The site on the 2Fe-2S ferredoxin-type domain-containing protein of Bacillus taeanensis posed a problem of mixed chemistry. A helix offered an aspartate, a leucine and a threonine, while nearby loops set two aromatic rings among several lysines. A binder, here a nanobody, had to cover the nonpolar groups while accommodating the charges.

Target sequence: MPKKMSASNASISHPLLYSKKSPLKGITLNQTIQLLQNQSSFSVSLKKGFTLLDAALTQNQKINYKCKKGKCGKCTVQILTGANLLSESTKSETEKLGSLLDNGYRLACQACFVN

Starting nanobody: QVQLQESGGGLVQPGGSLRLSCAASGSINEDTKMGWYRQVPGKERELVATIEYDGSANFADSARGRFTISRGNAKNTVYLQMNNLKPEDTAVYYCWSFDRGRGGEETWGQGTQVTVSS

A model of the two together, with the target as the first chain:
């Protein structure tokens, strides 16, 4: 919110001068997923050709898992932001998660980063 | 602490075939995924194919239908059979391993050149 003071400070006080967290679409690298697992939050950057689980592990985001086949549900996570970076739900995810898919839940071992 | 040795690259005419081999040393287990990436100069490495310890394979769209990936009997060798090669398949091919049990450690081979040219 710009201040209505002199032009020297009010019009620029906090726009993109602090662009360390750029709000502009197209300039922001929307290549990161924010997610929750068991009340813990994780941040996983896009990694081509990887499942969400494997990308997370390479980035020291230690998401719980077990079977890696979409059967056990131990890798269930809730996507908070960045869902567009992930493949559509698989049949295994539909069978395991059902309506939880509508609330942003995915199996990290089944969800793959799309380009 | 896996080490990878690649072999099998070379020059081949369009439509030809090559088989790449990658021998891994060190611990290979259920948490080890292996595969192949390739890189054209000036571009980032791109996935070609991966194989899980149990033999389950995945392919990039560019490789699907033309390439197959398999493991040797001892599980420590991975093969990439490349058929119907095209000039756009020309690249340095890197063997790759990924160890979930070591926090997602990635290991890369030194690369083998594949050139498809008449």
């Amino acid at each position: 919110m710009p201040k209505k003071m002199s032009a020297s400070n009010a019009s620029i006080s906090h726009p993109l001068l602090y662009s360390k967290k750029s709000p502009l679409k197209g300039i922001t690298l929307n290549q990161t997923i924010q997610l929750l697992q068991n009340q813990s939050s994780f941040s996983v950057s896009l990694k081509k050709g990887f499942t969400l689980l494997d990308a997370a592990l390479t980035q020291n985001q230690k998401i719980n898992y077990k079977c890696k086949k979409g059967k056990c549900g131990k890798c269930t996570v809730q996507i908070l932001t960045g869902a567009n970076l992930l493949s559509e739900s698989t049949k295994s995810e539909t069978e395991k998660l059902g309506s939880l898919l509508d609330n942003g839940y995915r199996l990290a071992c089944q969800a793959c980063f799309v380009n | 602490q896996v080490q990878l040795q690649e072999s099998g690259g070379g020059l081949v005419q369009p439509g030809g075939s090559l088989r790449l081999s990658c021998a891994a040393s060190g611990s290979i287990n259920e948490d080890t995924k292996m595969g192949w990436y390739r890189q054209v100069p000036g571009k980032e490495r791109e996935l070609v194919a991966t194989i899980e310890y149990d033999g389950s394979a995945n392919f990039a769209d560019s490789a699907r239908g033309r390439f197959t990936i398999s493991r040797g009997n001892a599980k420590n060798t991975v093969y990439l059979q490349m058929n119907n090669l095209k000039p756009e398949d020309t690249a340095v091919y890197y063997c790759w391993s990924f160890d979930r049990g070591r926090g997602g450690e990635e290991t890369w081979g030194q690369g083998t050149q594949v050139t498809v040219s008449s």

All structures and outcomes here were predicted rather than measured, and real binding may differ. Numbering is sequential along each chain and follows no antibody scheme. Each design was made from the best so far, called the parent sequence.

## Design 1

The replacements were S56K, R100Q and G104R. Binder R100 had formed a salt bridge with target D54 and lain against L57, Y65 and K68; S56 had grazed target K69, and G104 target L57 and T58. With these changes, predicted binding became far worse. No reliable pose emerged. Losing arginine's charge and reach was a plausible cause, though it was not isolated.

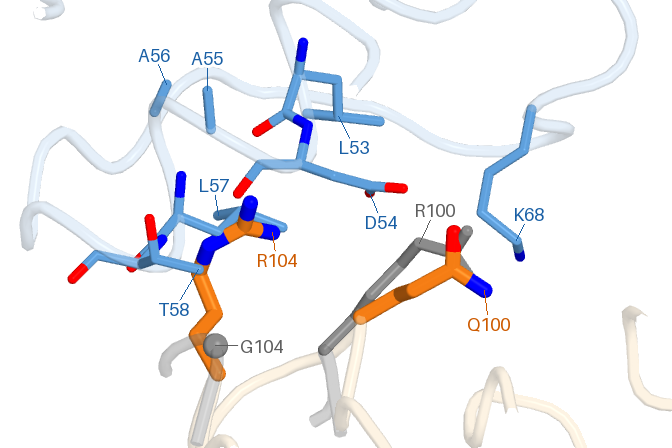
R100Q and G104R overlaid on the parent pose near target D54, L57 and K68, with old side chains gray, new ones orange and target residues blue. In every panel, a dashed line is a polar contact in that particular model; the text counts only contacts that most of the models share.

## Design 2

D31M and F98N replaced an aspartate paired with target K68 and a ring resting on target F50, D54 and T58. The variant's expected affinity sank far below the parent's. It could not be placed with confidence, perhaps because a salt bridge and a nonpolar surface disappeared together.

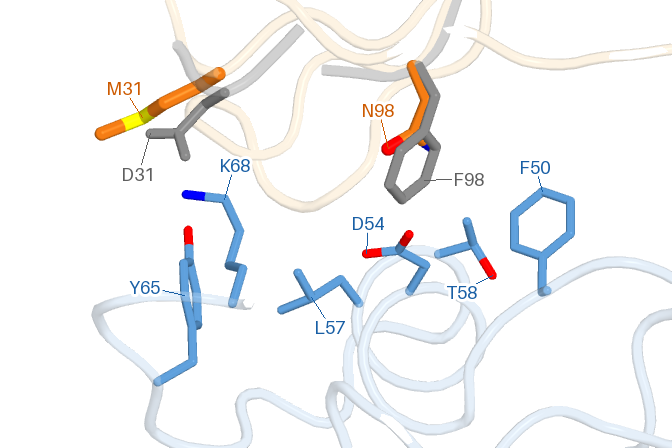
F98N and D31M overlaid on the parent pose near target F50, T58 and K68.

## Design 3

E30D, G103M and E106Q came together. Binder E30 had brushed target K68, G103 had skimmed target L57 and T58, and E106 had paired with target K47. The affinity prediction was an improvement, and all three were carried forward.

D30 formed a salt bridge with target K68, and M103 lay against target L57, N60 and K62. Binder E52 no longer crowded the like-charged target D54. These gains may have outweighed losing the K47 bridge and binder W96's contact with target F50.

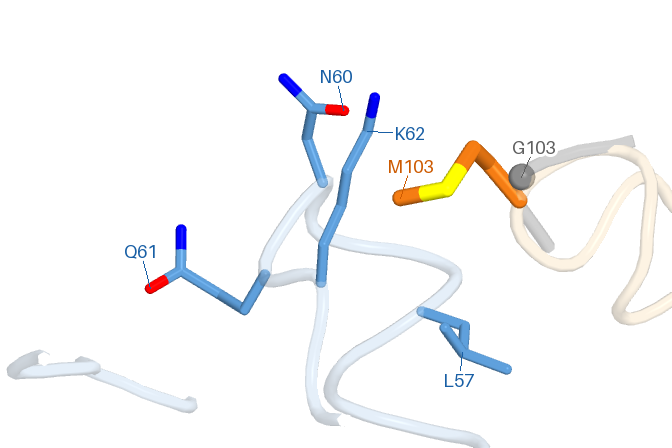
G103M beside target L57, N60 and K62.

## Design 4

The replacements were D31S, W96R and M103L. Binder D31 had engaged target Y65 and K68, M103 had covered target L57, N60 and K62, and W96 had lacked a steady partner. Calculations indicated that the set strongly disfavored complex formation. No dependable pose remained; removing an acid and adding a base plausibly suited this lysine-rich site poorly.

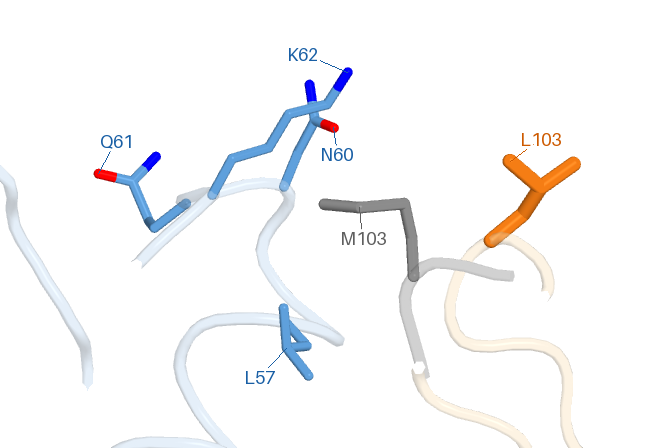
M103L overlaid on the parent pose near target L57, N60 and K62.

## Design 5

F98S and G101S put serines in place of the ring against target F50, D54 and T58 and a glycine grazing target Y65. The computed verdict was far worse. The pose was uncertain, but serine was probably too small and polar to stand in for phenylalanine.

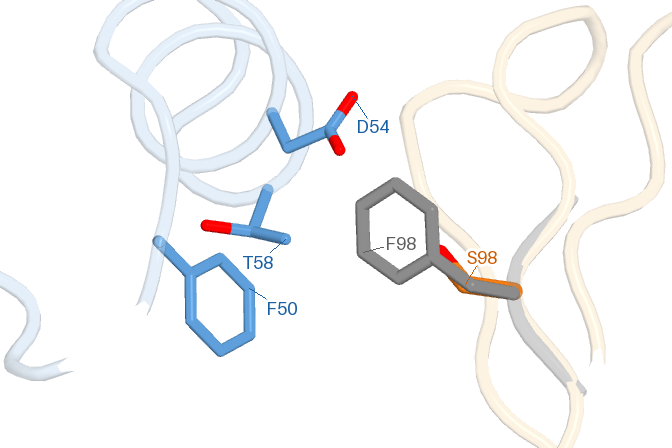
F98S overlaid on the parent pose near target F50, D54 and T58.

## Design 6

D30R, K33R and R100Y altered three salt-bridging residues: D30 had paired with target K68, and K33 and R100 with target D54. Their effect was to lower predicted affinity sharply. No convincing complex formed. Likely liabilities were a positive charge facing target K68 and a tyrosine unable to supply R100's ion pair.

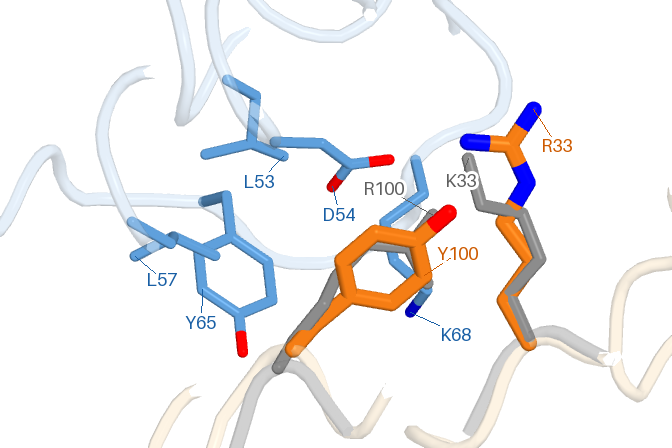
R100Y and K33R overlaid on the parent pose near target D54, Y65 and K68.

## Design 7

D31I and K33H replaced the aspartate held by target Y65 and K68 and the lysine paired with target D54. For this pair, modelled binding became much worse. No pose was secure, though isoleucine's inability to make aspartate's hydrogen bond or salt bridge offered an explanation.

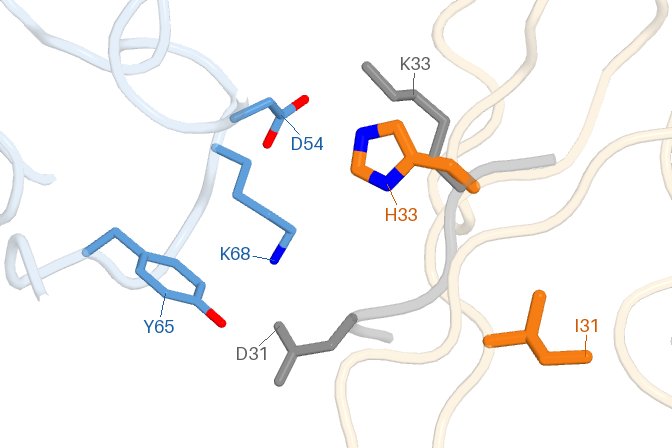
K33H and D31I overlaid on the parent pose near target D54, Y65 and K68.

## Design 8

K33L and M103P replaced the lysine bridging to target D54 and the methionine against target L57, N60 and K62. The variant's expected affinity rose above the parent's, and it became the parent sequence.

The pose shifted. L33 lightly touched target F50 and D54, while P103 stayed against target L57 and K62. Binder L47 gained contact with target F50, and binder N58 a hydrogen bond to the backbone of target G49. However, F98 left target F50 and D54, and binder E52 again approached that acid. The K33 salt bridge thus appeared dispensable, perhaps offset by the new fit and a loop stiffened by proline.

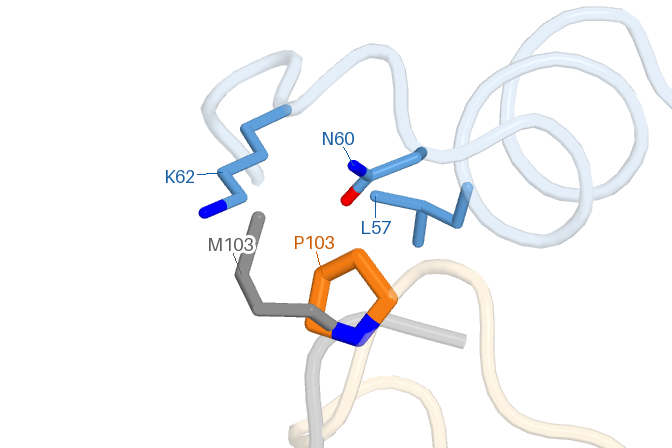
M103P near target L57, N60 and K62, with the old binder overlaid on the new pose.

## Design 9

D54E lengthened binder D54, then without a steady partner, and P103D replaced the proline against target L57 and K62. The affinity prediction was a steep decline. The variant had no trustworthy pose; a carboxylate beside the target's leucine may have been costly to strip of water.

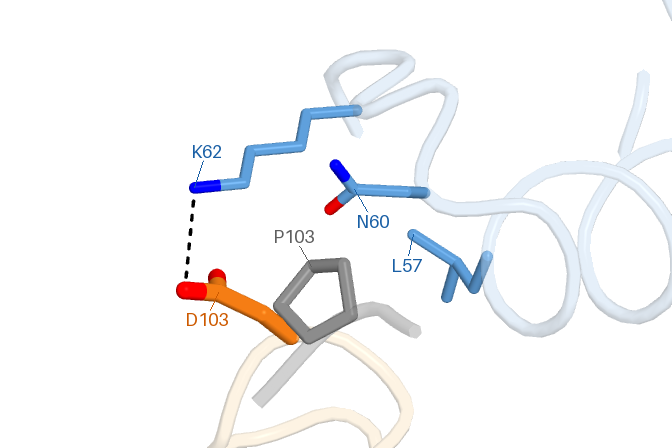
P103D beside target L57, N60 and K62.

## Design 10

S56N, F98W and Q106E were combined. Binder F98 had rested on target L57 and T58, Q106 on target T58, and S56 on nothing consistently. By calculation, the combination greatly disfavored the complex. No reliable pose was found, possibly because tryptophan was too bulky for the space beside the helix.

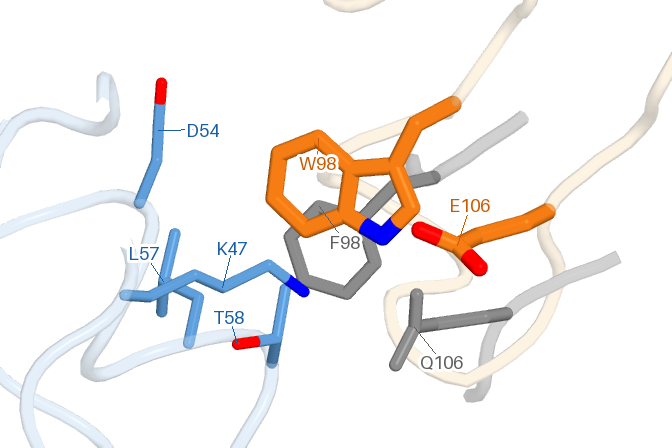
F98W and Q106E near target K47, L57 and T58.

## Design 11

The replacements were S56R, F59Y and G104D. Of the old residues, only G104 had held a steady contact, a hydrogen bond between its backbone and that of target L57. The model's call was far worse.

R56 lay along target K69 and hydrogen-bonded to the backbone of K68, while Y59 remained unengaged. D104 lost the bond to target L57, and P103 left target K62, suggesting that a disturbed CDR3 loop outweighed the new contacts.

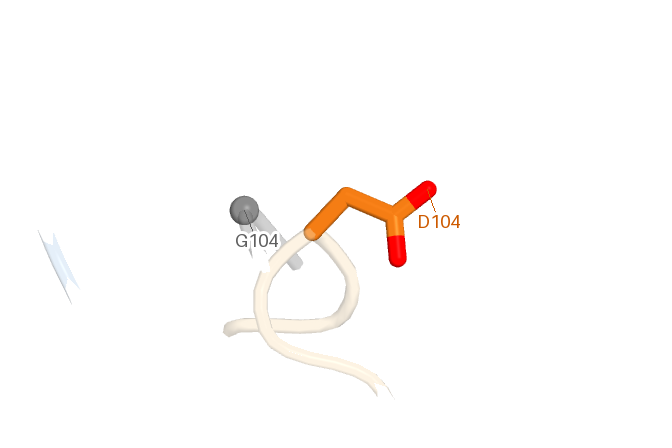
G104D, with the old binder overlaid on the new pose and no target residue near enough to draw.

## Design 12

D31L and G104M replaced the partner of target Y65 and K68 and the glycine bonded to target L57. Here, predicted binding weakened greatly. The pose was unresolved, and either lost polar contacts or a crowded loop could have been responsible.

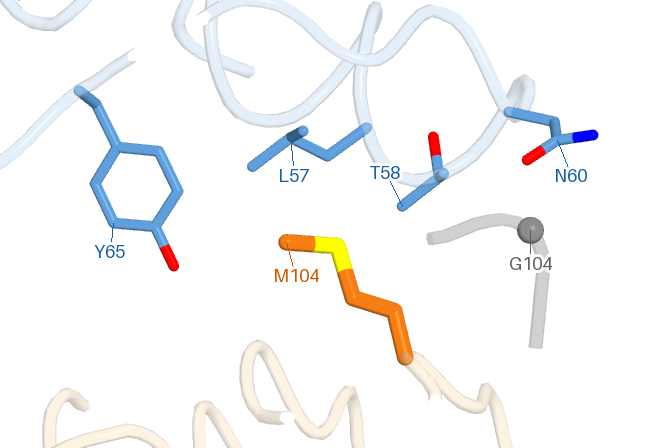
G104M overlaid on the parent pose near target L57, T58 and N60.

## Design 13

D30S, F59Y and G104F changed an aspartate grazing target K68, an unengaged ring and the glycine bonded to target L57. Expected affinity fell far below the parent's. No pose was dependable; the close backbone approach may have required glycine's small size and flexibility.

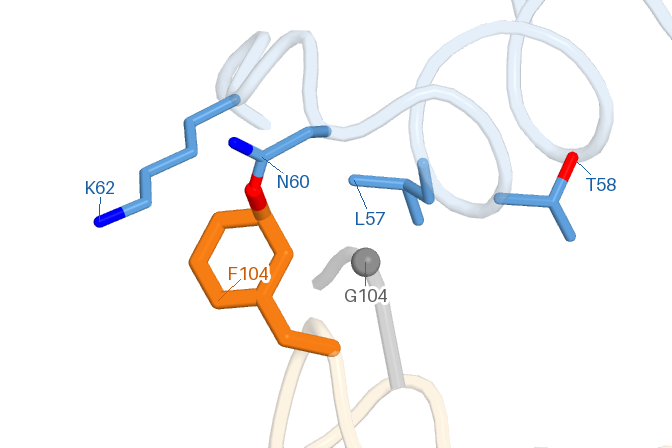
G104F beside target L57, T58, N60 and K62.

## Design 14

N58K and G101N replaced an asparagine hydrogen-bonded to the backbone of target G49 and a glycine brushing target Y65. The affinity prediction showed no real departure from the parent sequence, which was retained. K58 only skimmed target G49 and T51, and N101 still brushed Y65, so the lost hydrogen bond probably contributed little.

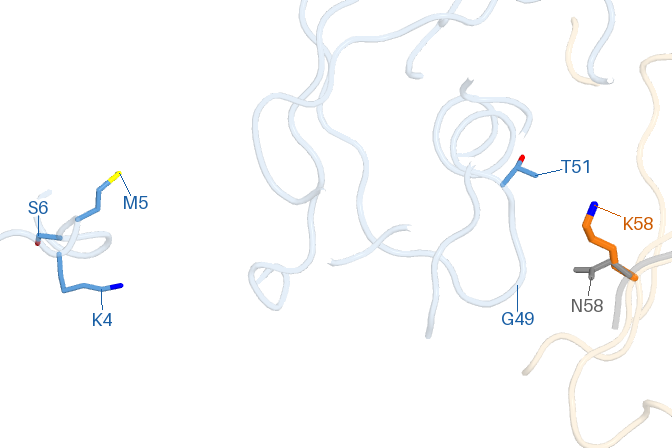
N58K near target G49 and T51.

## Design 15

S56R and Q106E replaced a serine without steady contacts and a glutamine against target T58. Calculations indicated that the pair favored complex formation, and both were kept.

R56 lay against target K69, while E106 touched T58 and restored the salt bridge to target K47. Either could have supplied the gain. Both had appeared in losing designs, which suggested that their companions had caused those losses.

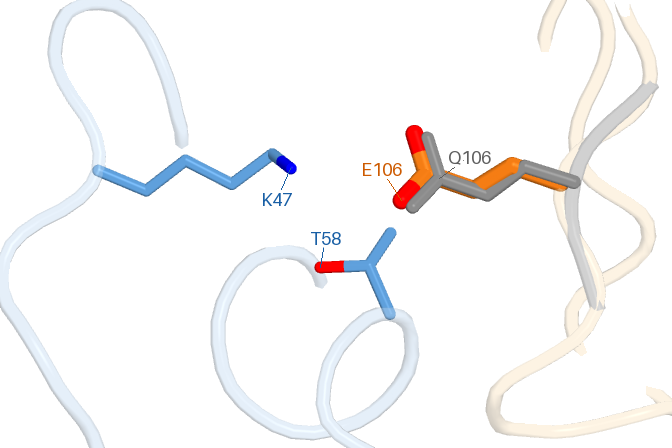
Q106E beside target K47 and T58.

## Design 16

R56H and F98R replaced the arginine along target K69 and the ring on target L57 and T58. The computed verdict was much worse. The binder found no secure placement, plausibly because a charge now occupied a nonpolar contact.

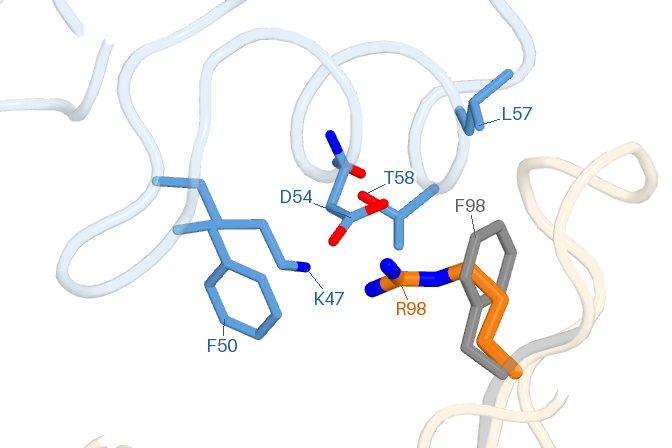
F98R overlaid on the parent pose near target K47, L57 and T58.

## Design 17

F98M and G104P replaced the ring on target L57 and T58 and the glycine bonded to L57's backbone. Together they lowered modelled affinity steeply. No reliable pose survived. Methionine lacked the flat ring, and proline restricted the backbone and removed its amide hydrogen; either might have spoiled the fit.

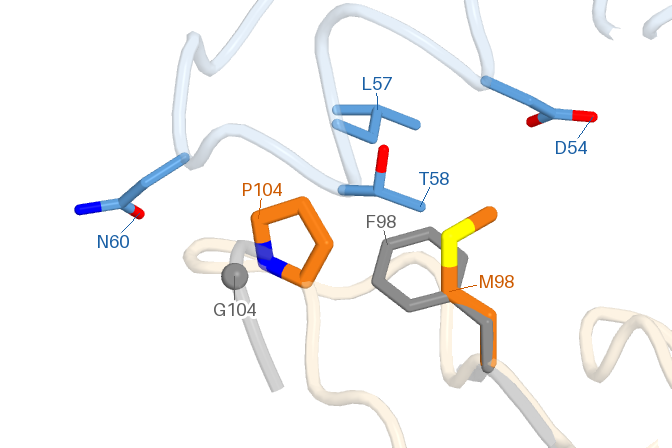
F98M and G104P overlaid on the parent pose near target D54, L57 and T58.

## What the predictions favored

The best sequence was design 15, predicted to bind far better than the start, with a confidently modelled interface. It carried E30D, K33L, S56R and G103P, position 106 having returned to glutamate.

Final nanobody: QVQLQESGGGLVQPGGSLRLSCAASGSINDDTLMGWYRQVPGKERELVATIEYDGRANFADSARGRFTISRGNAKNTVYLQMNNLKPEDTAVYYCWSFDRGRPGEETWGQGTQVTVSS

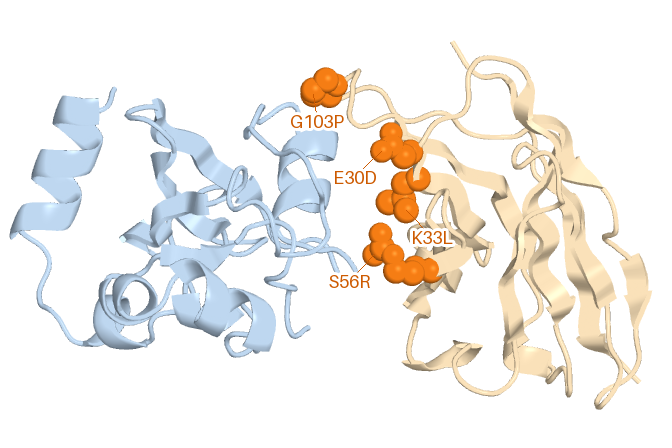
The final complex, with the target pale blue, the binder pale orange and side chains differing from the start as orange spheres.

The predictions favored acids facing the target's lysines: binder D30 and D31 at K68, binder D54 at K69, and E106 at K47. D31 also hydrogen-bonded to target Y65. Along the target helix, they favored phenylalanine at 98 against L57 and T58, arginine at 100 paired with target D54, proline at 103 against L57 and K62, and glycine at 104 for a backbone hydrogen bond. Binder L33, Y37, L47, T50 and W96 gave target F50 largely nonpolar surroundings, and the long side chain of R56 reached target K69.

The changes to avoid were an acid at binder position 103 and any replacement of D31, F98, R100 or G104. Every design containing one was predicted to be far worse, although each carried other replacements too, so the individual blame remained an inference.